Editing a minibinder against acetoacetyl-CoA synthetase

The starting design is a 66-residue helical minibinder that lays its second and third helices against acetoacetyl-CoA synthetase from Laurasiatheria. Every structure here is modelled, and every gain, loss or tie is a computed estimate, not a measurement.

Target sequence: MLGRSDGTLNPNGVRFGSSEIYNIVEAFEEVADSLCVPQYNKDGEERVLLFLKMASGHSFGPELVKSICNAIRVGLSARHVPSLILETKGIPYTLNGKKVEVAVKQIIAGKAVEHRGAFSNPEALDLYRDIPELQDF

Starting binder sequence: MLERLRLAFQNAKNDEEFDRLLDIAYDYFLNADDDDDANTVYYMFVFFDKVKREFRRRMRRARRAQ

Folding the sequences together gives this model.
Amino acid sequence: MLGRSDGTLNPNGVRFGSSEIYNIVEAFEEVADSLCVPQYNKDGEERVLLFLKMASGHSFGPELVKSICNAIRVGLSARHVPSLILETKGIPYTLNGKKVEVAVKQIIAGKAVEHRGAFSNPEALDLYRDIPELQDF
Amino acid sequence: MLERLRLAFQNAKNDEEFDRLLDIAYDYFLNADDDDDANTVYYMFVFFDKVKREFRRRMRRARRAQ
Repeated sequence: MLGRSDGTLNPNGVRFGSSEIYNIVEAFEEVADSLCVPQYNKDGEERVLLFLKMASGHSFGPELVKSICNAIRVGLSARHVPSLILETKGIPYTLNGKKVEVAVKQIIAGKAVEHRGAFSNPEALDLYRDIPELQDF
Repeated sequence: MLERLRLAFQNAKNDEEFDRLLDIAYDYFLNADDDDDANTVYYMFVFFDKVKREFRRRMRRARRAQ
């Protein structure tokens, strides 16, 4: 059985797709782009991370985070609310224009990512290496 | 209020009870009086990380106990 590679998330045994999160989050004028990926700890427990790239003229802050959490809770459910929301300066994309969720997941897990030529903006991958807020999971 | 939530989470027996508690707890954190939104967000994430992990661990143990 192959694992799904289409952005399916399964924290706490409830399956949902990352696109449901993107539809809500990217409706905020403050958000230029977003990336939703799982993180796993040593015990194999999963949590959902949400990275936000801010729109020009807007800053990342706790009021926005609360608004986004509430919009996800109301629009989907409390279970869908990401375990952590962080700012990022870039989101990597394939040459086809798709978000690079799998490669970012691997980088957060401490794995190397080869074949940087497959990405339109491969330098954005470096933003996800050794994020301090993620190290104690 | 927060201590009552912690005890309720410890006693949640199934996914349905856990979901109800999550919704109540998010309502508490997200609608709290504004004194320090940055601290509220930080503690909210720490709190939910802990209760979600404890619940999943407890449910795994209960499943094995038959």

The binder's helix 2 pairs acidic side chains with target Arg73 and Arg79. On helix 3, Val41 and Phe45 cover a largely nonpolar patch around target Val65, while arginines reach target Asp43 and Glu45. Each trial edits binder residues in the incumbent, the best design so far.

What does Asp36 to Thr do in the loop before helix 3? It is expected to enhance affinity, and it is kept. Aspartate had no steady partner, whereas threonine rests against target Pro62, Glu63 and Lys66 and hydrogen-bonds to the lysine. A small, neutral hydroxyl side chain probably suits this mix of opposite charges.

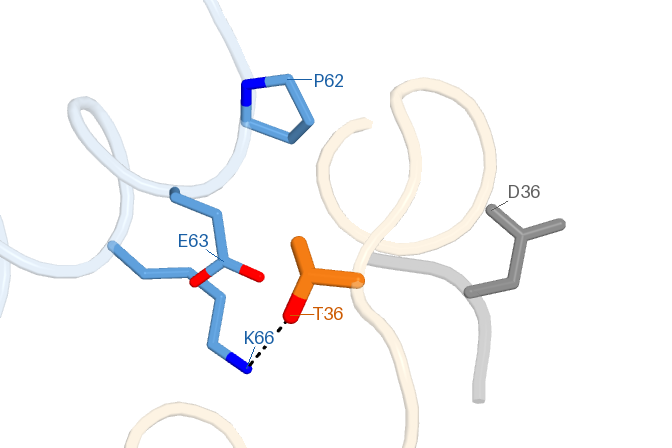
Asp36 to Thr by target Pro62, Glu63 and Lys66, with the old side chain gray, the new one orange and target residues blue. Each close-up shows one of several predicted models, with close polar atoms joined by dashes; the text goes by what most predictions agree on, which may be fewer bonds.

How do Asp49 to Leu, Phe55 to Met, Arg56 to Lys and Arg57 to Leu fare in helix 3? The design is predicted to bind far worse and cannot be placed reliably. Arg56 had hydrogen-bonded to the backbone of target Asn10 and Pro11, and Arg57 had paired with target Glu45. Leucine cannot form that salt bridge, though no single edit can be blamed.

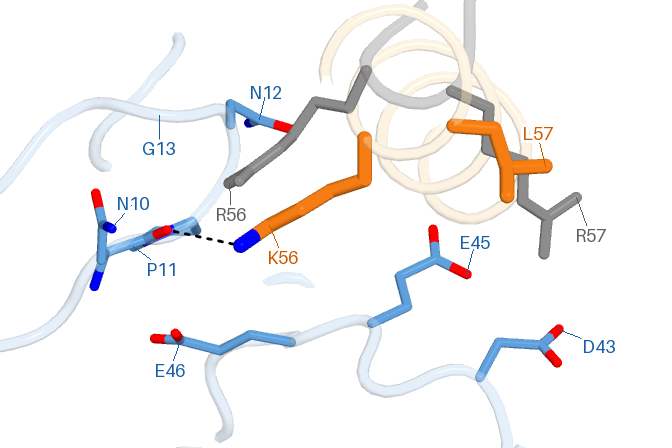
Arg56 to Lys and Arg57 to Leu near target Pro11, Asn12 and Glu45.

What follows from Asn31 to Phe with Tyr42 to Arg? The pair ranks higher and is carried forward. Asn31 only grazed target Asn70 and Arg73, while the phenylalanine lies against Asn70. Position 42 has no steady contact either way. The added packing may help, but the edits are not tested separately.

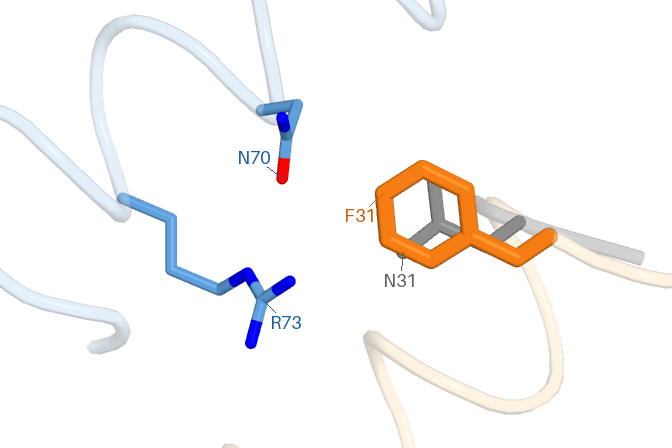
Asn31 to Phe beside target Asn70 and Arg73.

What about Leu22 to Ala in helix 2? This is expected to reduce affinity. Leucine sat against target Ala78, which alanine hardly reaches, so nonpolar bulk seems useful here.

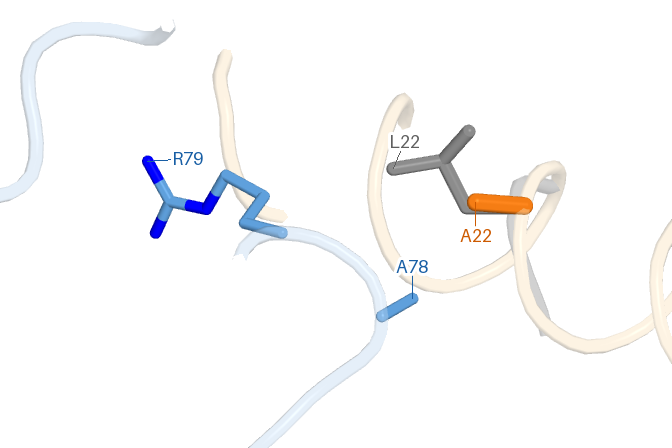
Leu22 to Ala near target Ala78 and Arg79.

Where do Asp23 to Glu, Asp37 to Ser, Ala38 to Met and Lys52 to Thr lead? The calculation favors them, and all four join the incumbent. Glu23 keeps the salt bridge to target Arg73 without the earlier backbone hydrogen bond, and position 37 still only brushes target Pro62. Met38 spreads over target Phe60, Gly61 and Pro62, where alanine fell short. Thr52 trades a hydrogen bond to the backbone of target Val81 for packing against target Asn12. Broader coverage is a plausible reason, though the credit belongs to the set.

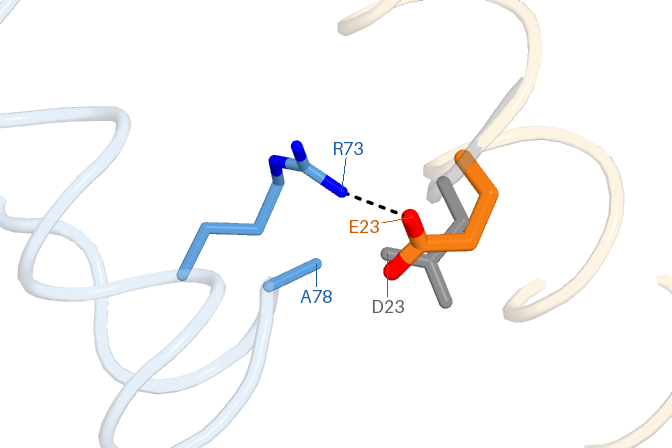
Asp23 to Glu near target Arg73 and Ala78.

What comes of Asp15 to Trp, Thr36 to Val, Phe45 to Ile and Asp49 to Trp? The design ranks far lower, with no trustworthy pose. The edits remove the charge that paired with target Arg79, the hydroxyl beside target Glu63 and Lys66, and the ring on the nonpolar patch, while adding bulk near target Ser83. Any of these could contribute.

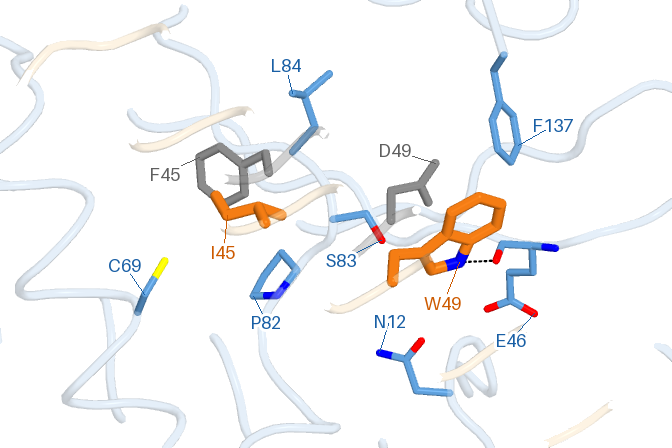
Phe45 to Ile and Asp49 to Trp near target Cys69, Ser83, Leu84 and Phe137.

How do Leu2 to Ile and Phe45 to Met compare with the incumbent? They rank about level and are not adopted. Position 2 stays off the interface. Methionine keeps the ring's contacts with target Ser83, Leu84 and Ile85 but gives up Val65 and Cys69. Binder Asp49 gains a hydrogen bond to Ser83, which may compensate.

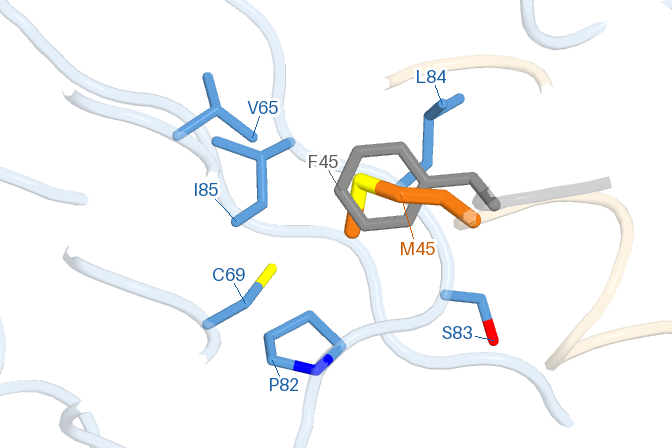
Phe45 to Met among target Val65, Cys69, Ser83, Leu84 and Ile85.

Does Gln10 to Arg matter in helix 1? Predicted affinity is essentially unchanged, so glutamine stays. Neither side chain steadily touches the target.

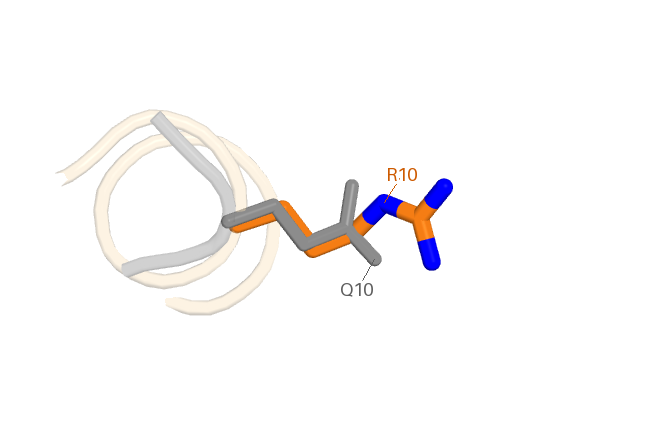
Gln10 to Arg, with no target residue close enough to draw.

What happens with Leu30 to Phe and Phe45 to Tyr? The calculation strongly disfavors the pair. Phe30 keeps leucine's contacts with target Lys66 and Asn70, adding Cys69 and a backbone hydrogen bond to Lys66. Tyr45 hydrogen-bonds to the backbone of target Ile85 but leaves Val65 and Cys69. Methionine left those too without an overall penalty, so that loss alone is a poor explanation. A buried hydroxyl or crowding by the new ring at 30 may be responsible.

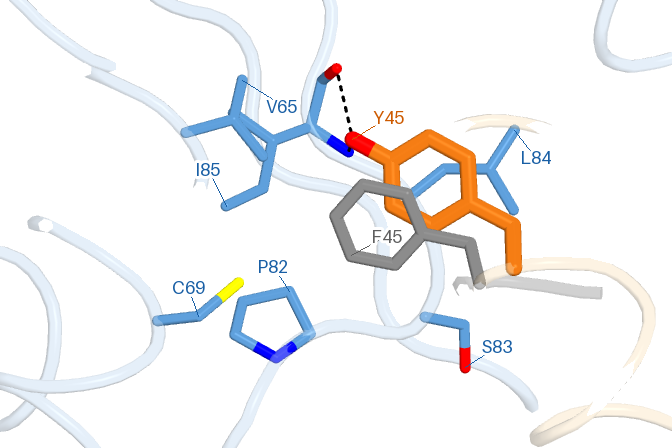
Phe45 to Tyr among target Val65, Cys69, Ser83, Leu84 and Ile85.

What is the effect of Asp27 to Gln with Lys50 to Arg? The ranking hardly moves, and neither is retained. Asp27 has no steady partner in the incumbent, glutamine merely skims target Arg73, and position 50 stays clear of the target.

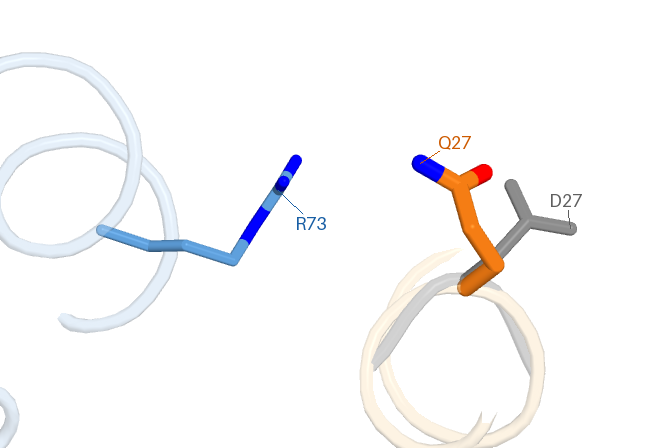
Asp27 to Gln beside target Arg73.

How does the binder take Asp15 to Pro, Tyr26 to Gln, Asp49 to His and Arg53 to Met? It is predicted to bind worse. Pro15 loses the salt bridge to target Arg79, and Met53 loses the one to target Glu45. Gln26 hydrogen-bonds to the backbone of target Ala78 but no longer covers Val81. His49 settles against target Phe137, which position 53 releases. The new contacts apparently do not repay the lost charge pairs and packing.

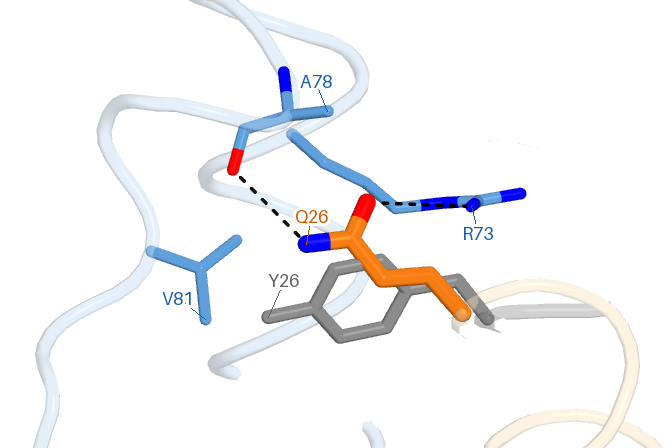
Tyr26 to Gln by target Arg73, Ala78 and Val81.

What does Phe55 to Leu do in helix 3? It is expected to reduce affinity sharply. Both side chains make only glancing contact with target Arg79, which explains little. Elsewhere, binder Phe18 stops packing against Arg79, and binder Arg56 against target Pro11 and Asn12. The ring may therefore brace other binder residues in position.

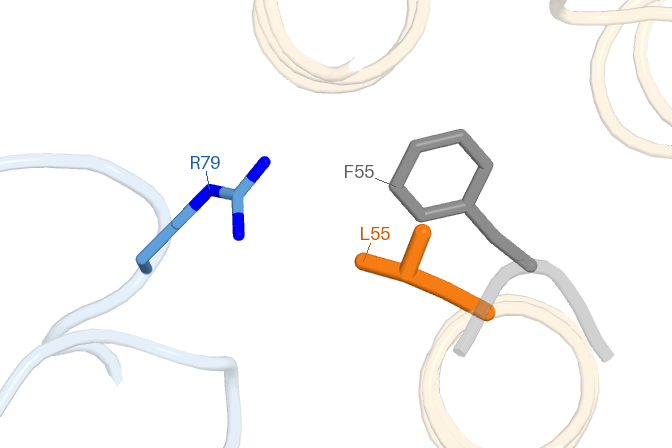
Phe55 to Leu near target Arg79.

And Lys13 to Arg, in the loop before helix 2? It ties with the incumbent in the calculation and is set aside. The charge is conserved, and neither residue engages the target.

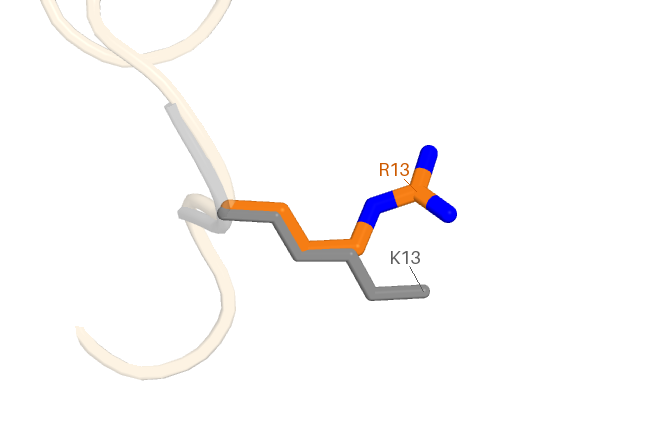
Lys13 to Arg, with no target residue within drawing range.

Does Asp34 to Glu change anything? The design ranks much the same, so aspartate remains. Even the longer acid finds no steady partner from this loop position.

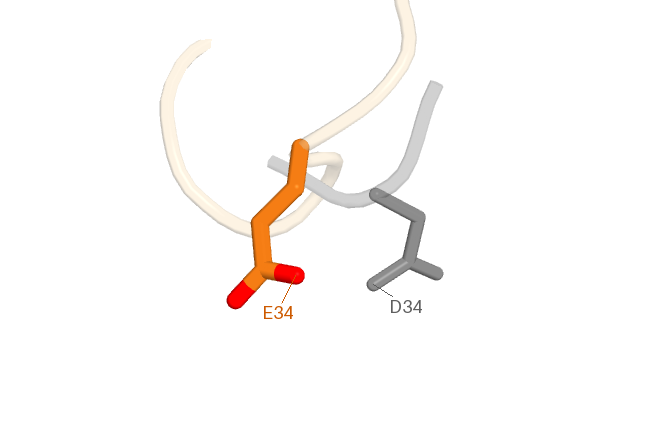
Asp34 to Glu, with no target residue near enough to show.

What does Lys50 to Arg do alone? The calculation has no real preference, and lysine stays. As before, neither side chain holds a contact with the target.

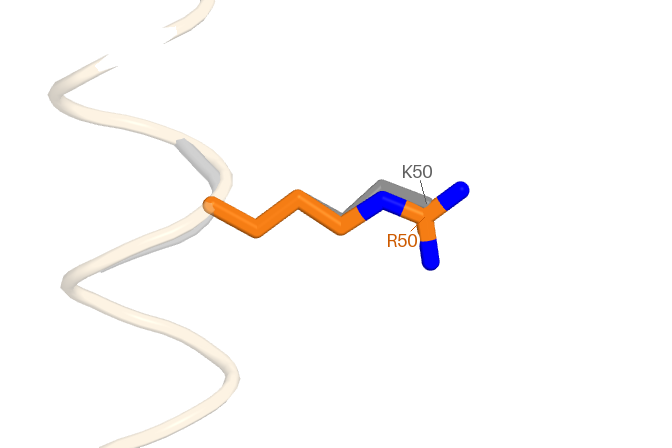
Lys50 to Arg, with no target residue drawn nearby.

Where do Glu23 to Asp and Asp49 to Pro leave the design? It is predicted to bind much worse. Asp23 keeps the salt bridge to target Arg73 and regains the backbone hydrogen bond. Pro49, like the aspartate it replaces, has little contact with the target. Since Asp23 served in earlier incumbents, the likelier cause is proline distorting helix 3, whose Met38 and Arg53 lose target Phe60 and Phe137 respectively.

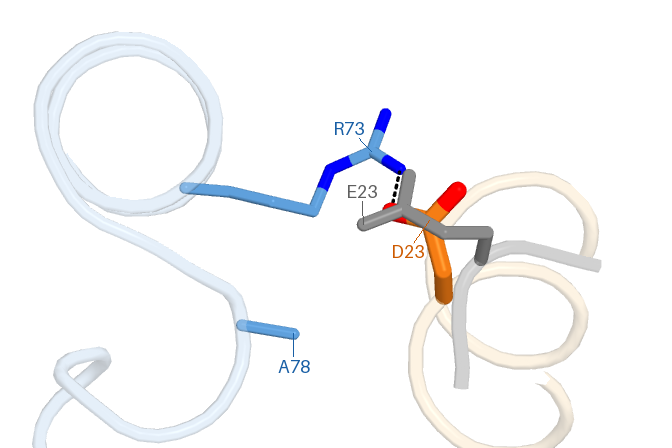
Glu23 to Asp near target Arg73 and Ala78.

What results from Asp15 to Asn, Phe18 to Tyr, Tyr26 to Ser and Arg57 to Lys? The combination ranks lower. At target Arg79, Asn15 offers a hydrogen bond in place of a salt bridge, while Tyr18 packs as phenylalanine did. Ser26 keeps target Arg73 but loses Ala78 and Val81, and Lys57 scarcely reaches target Asp43 and Glu45, arginine's former partners. These losses probably add up.

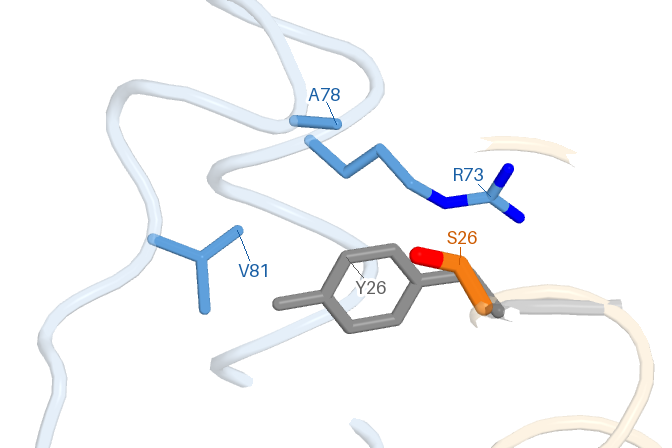
Tyr26 to Ser by target Arg73, Ala78 and Val81.

How do Leu30 to Asp, Thr36 to Lys, Val41 to Trp and Arg60 to Tyr fare? They are heavily disfavored by the calculation, which yields no dependable pose. Leu30, Thr36 and Val41 all nestled against target Lys66, where new charges and a large ring may fit poorly. Tyrosine also cannot replace the salt bridge from Arg60 to target Glu45.

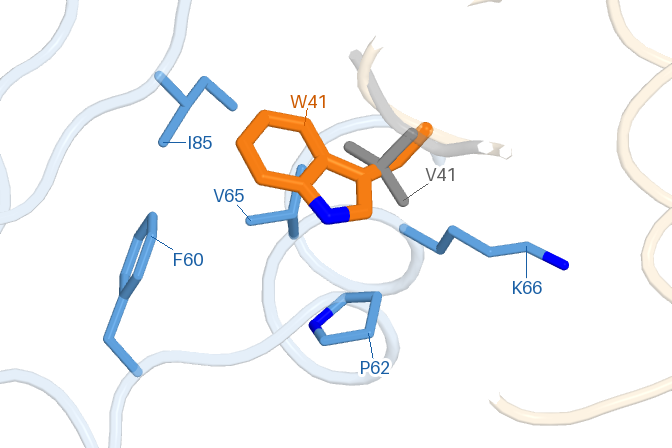
Val41 to Trp near target Pro62, Val65 and Lys66.

What about Asp15 to Pro, Leu22 to Tyr, Val41 to Ala and Phe55 to Asp? The design ranks far below the incumbent, and its placement is uncertain. The set removes the charge facing target Arg79, enlarges the residue against target Ala78, shrinks the one on target Val65 and replaces the sensitive ring at 55 with an acid. Their individual effects cannot be separated.

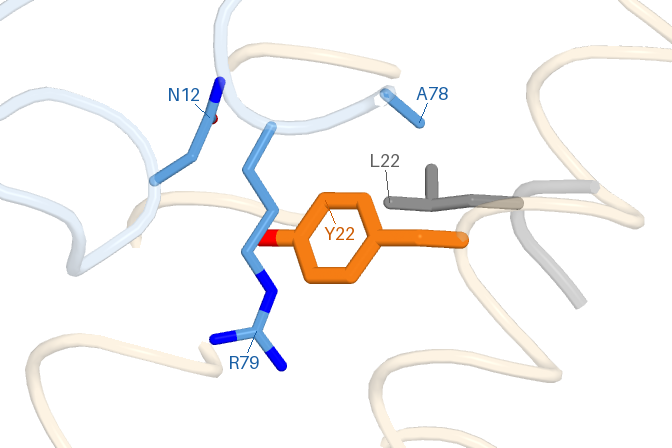
Leu22 to Tyr near target Asn12, Ala78 and Arg79.

The best design overall carries Asp23 to Glu, Asn31 to Phe, Asp36 to Thr, Asp37 to Ser, Ala38 to Met, Tyr42 to Arg and Lys52 to Thr. It is predicted to bind far better than the start, with a confidently modelled interface.

Final binder sequence: MLERLRLAFQNAKNDEEFDRLLEIAYDYFLFADDDTSMNTVRYMFVFFDKVTREFRRRMRRARRAQ

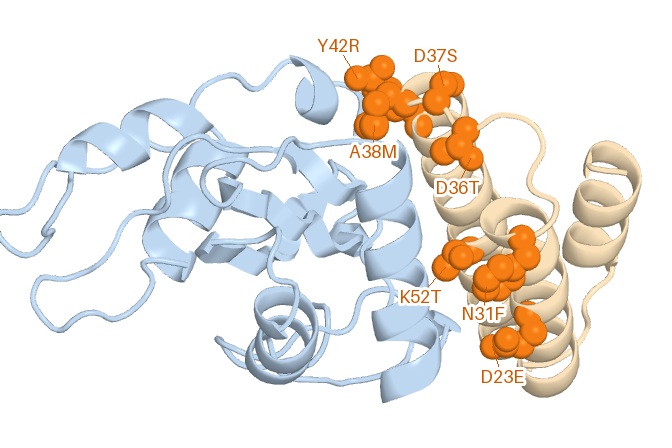
The final complex, with the target pale blue, the binder pale orange and side chains that differ from the start as orange spheres.

The predictions favor a nonpolar center flanked by complementary charges. Acids at binder positions 15, 19 and 23 meet target Arg79 and Arg73, while arginines at 53, 57 and 60 meet target Glu45 or Asp43, and Arg56 holds the target's Pro11 loop. Between them, Leu22, Tyr26, Leu30, Met38, Val41 and phenylalanine or methionine at 45 supply the packing, though much of this evidence comes from grouped edits. Single edits support a small hydroxyl side chain at 36, leucine over alanine at 22 and phenylalanine over leucine at 55. The calculations argue against proline within helix 3, combining Phe30 with Tyr45, and stripping out salt bridges along with packing residues. The swaps tried away from the interface, at 10, 13, 34 and 50, offer no predicted gain.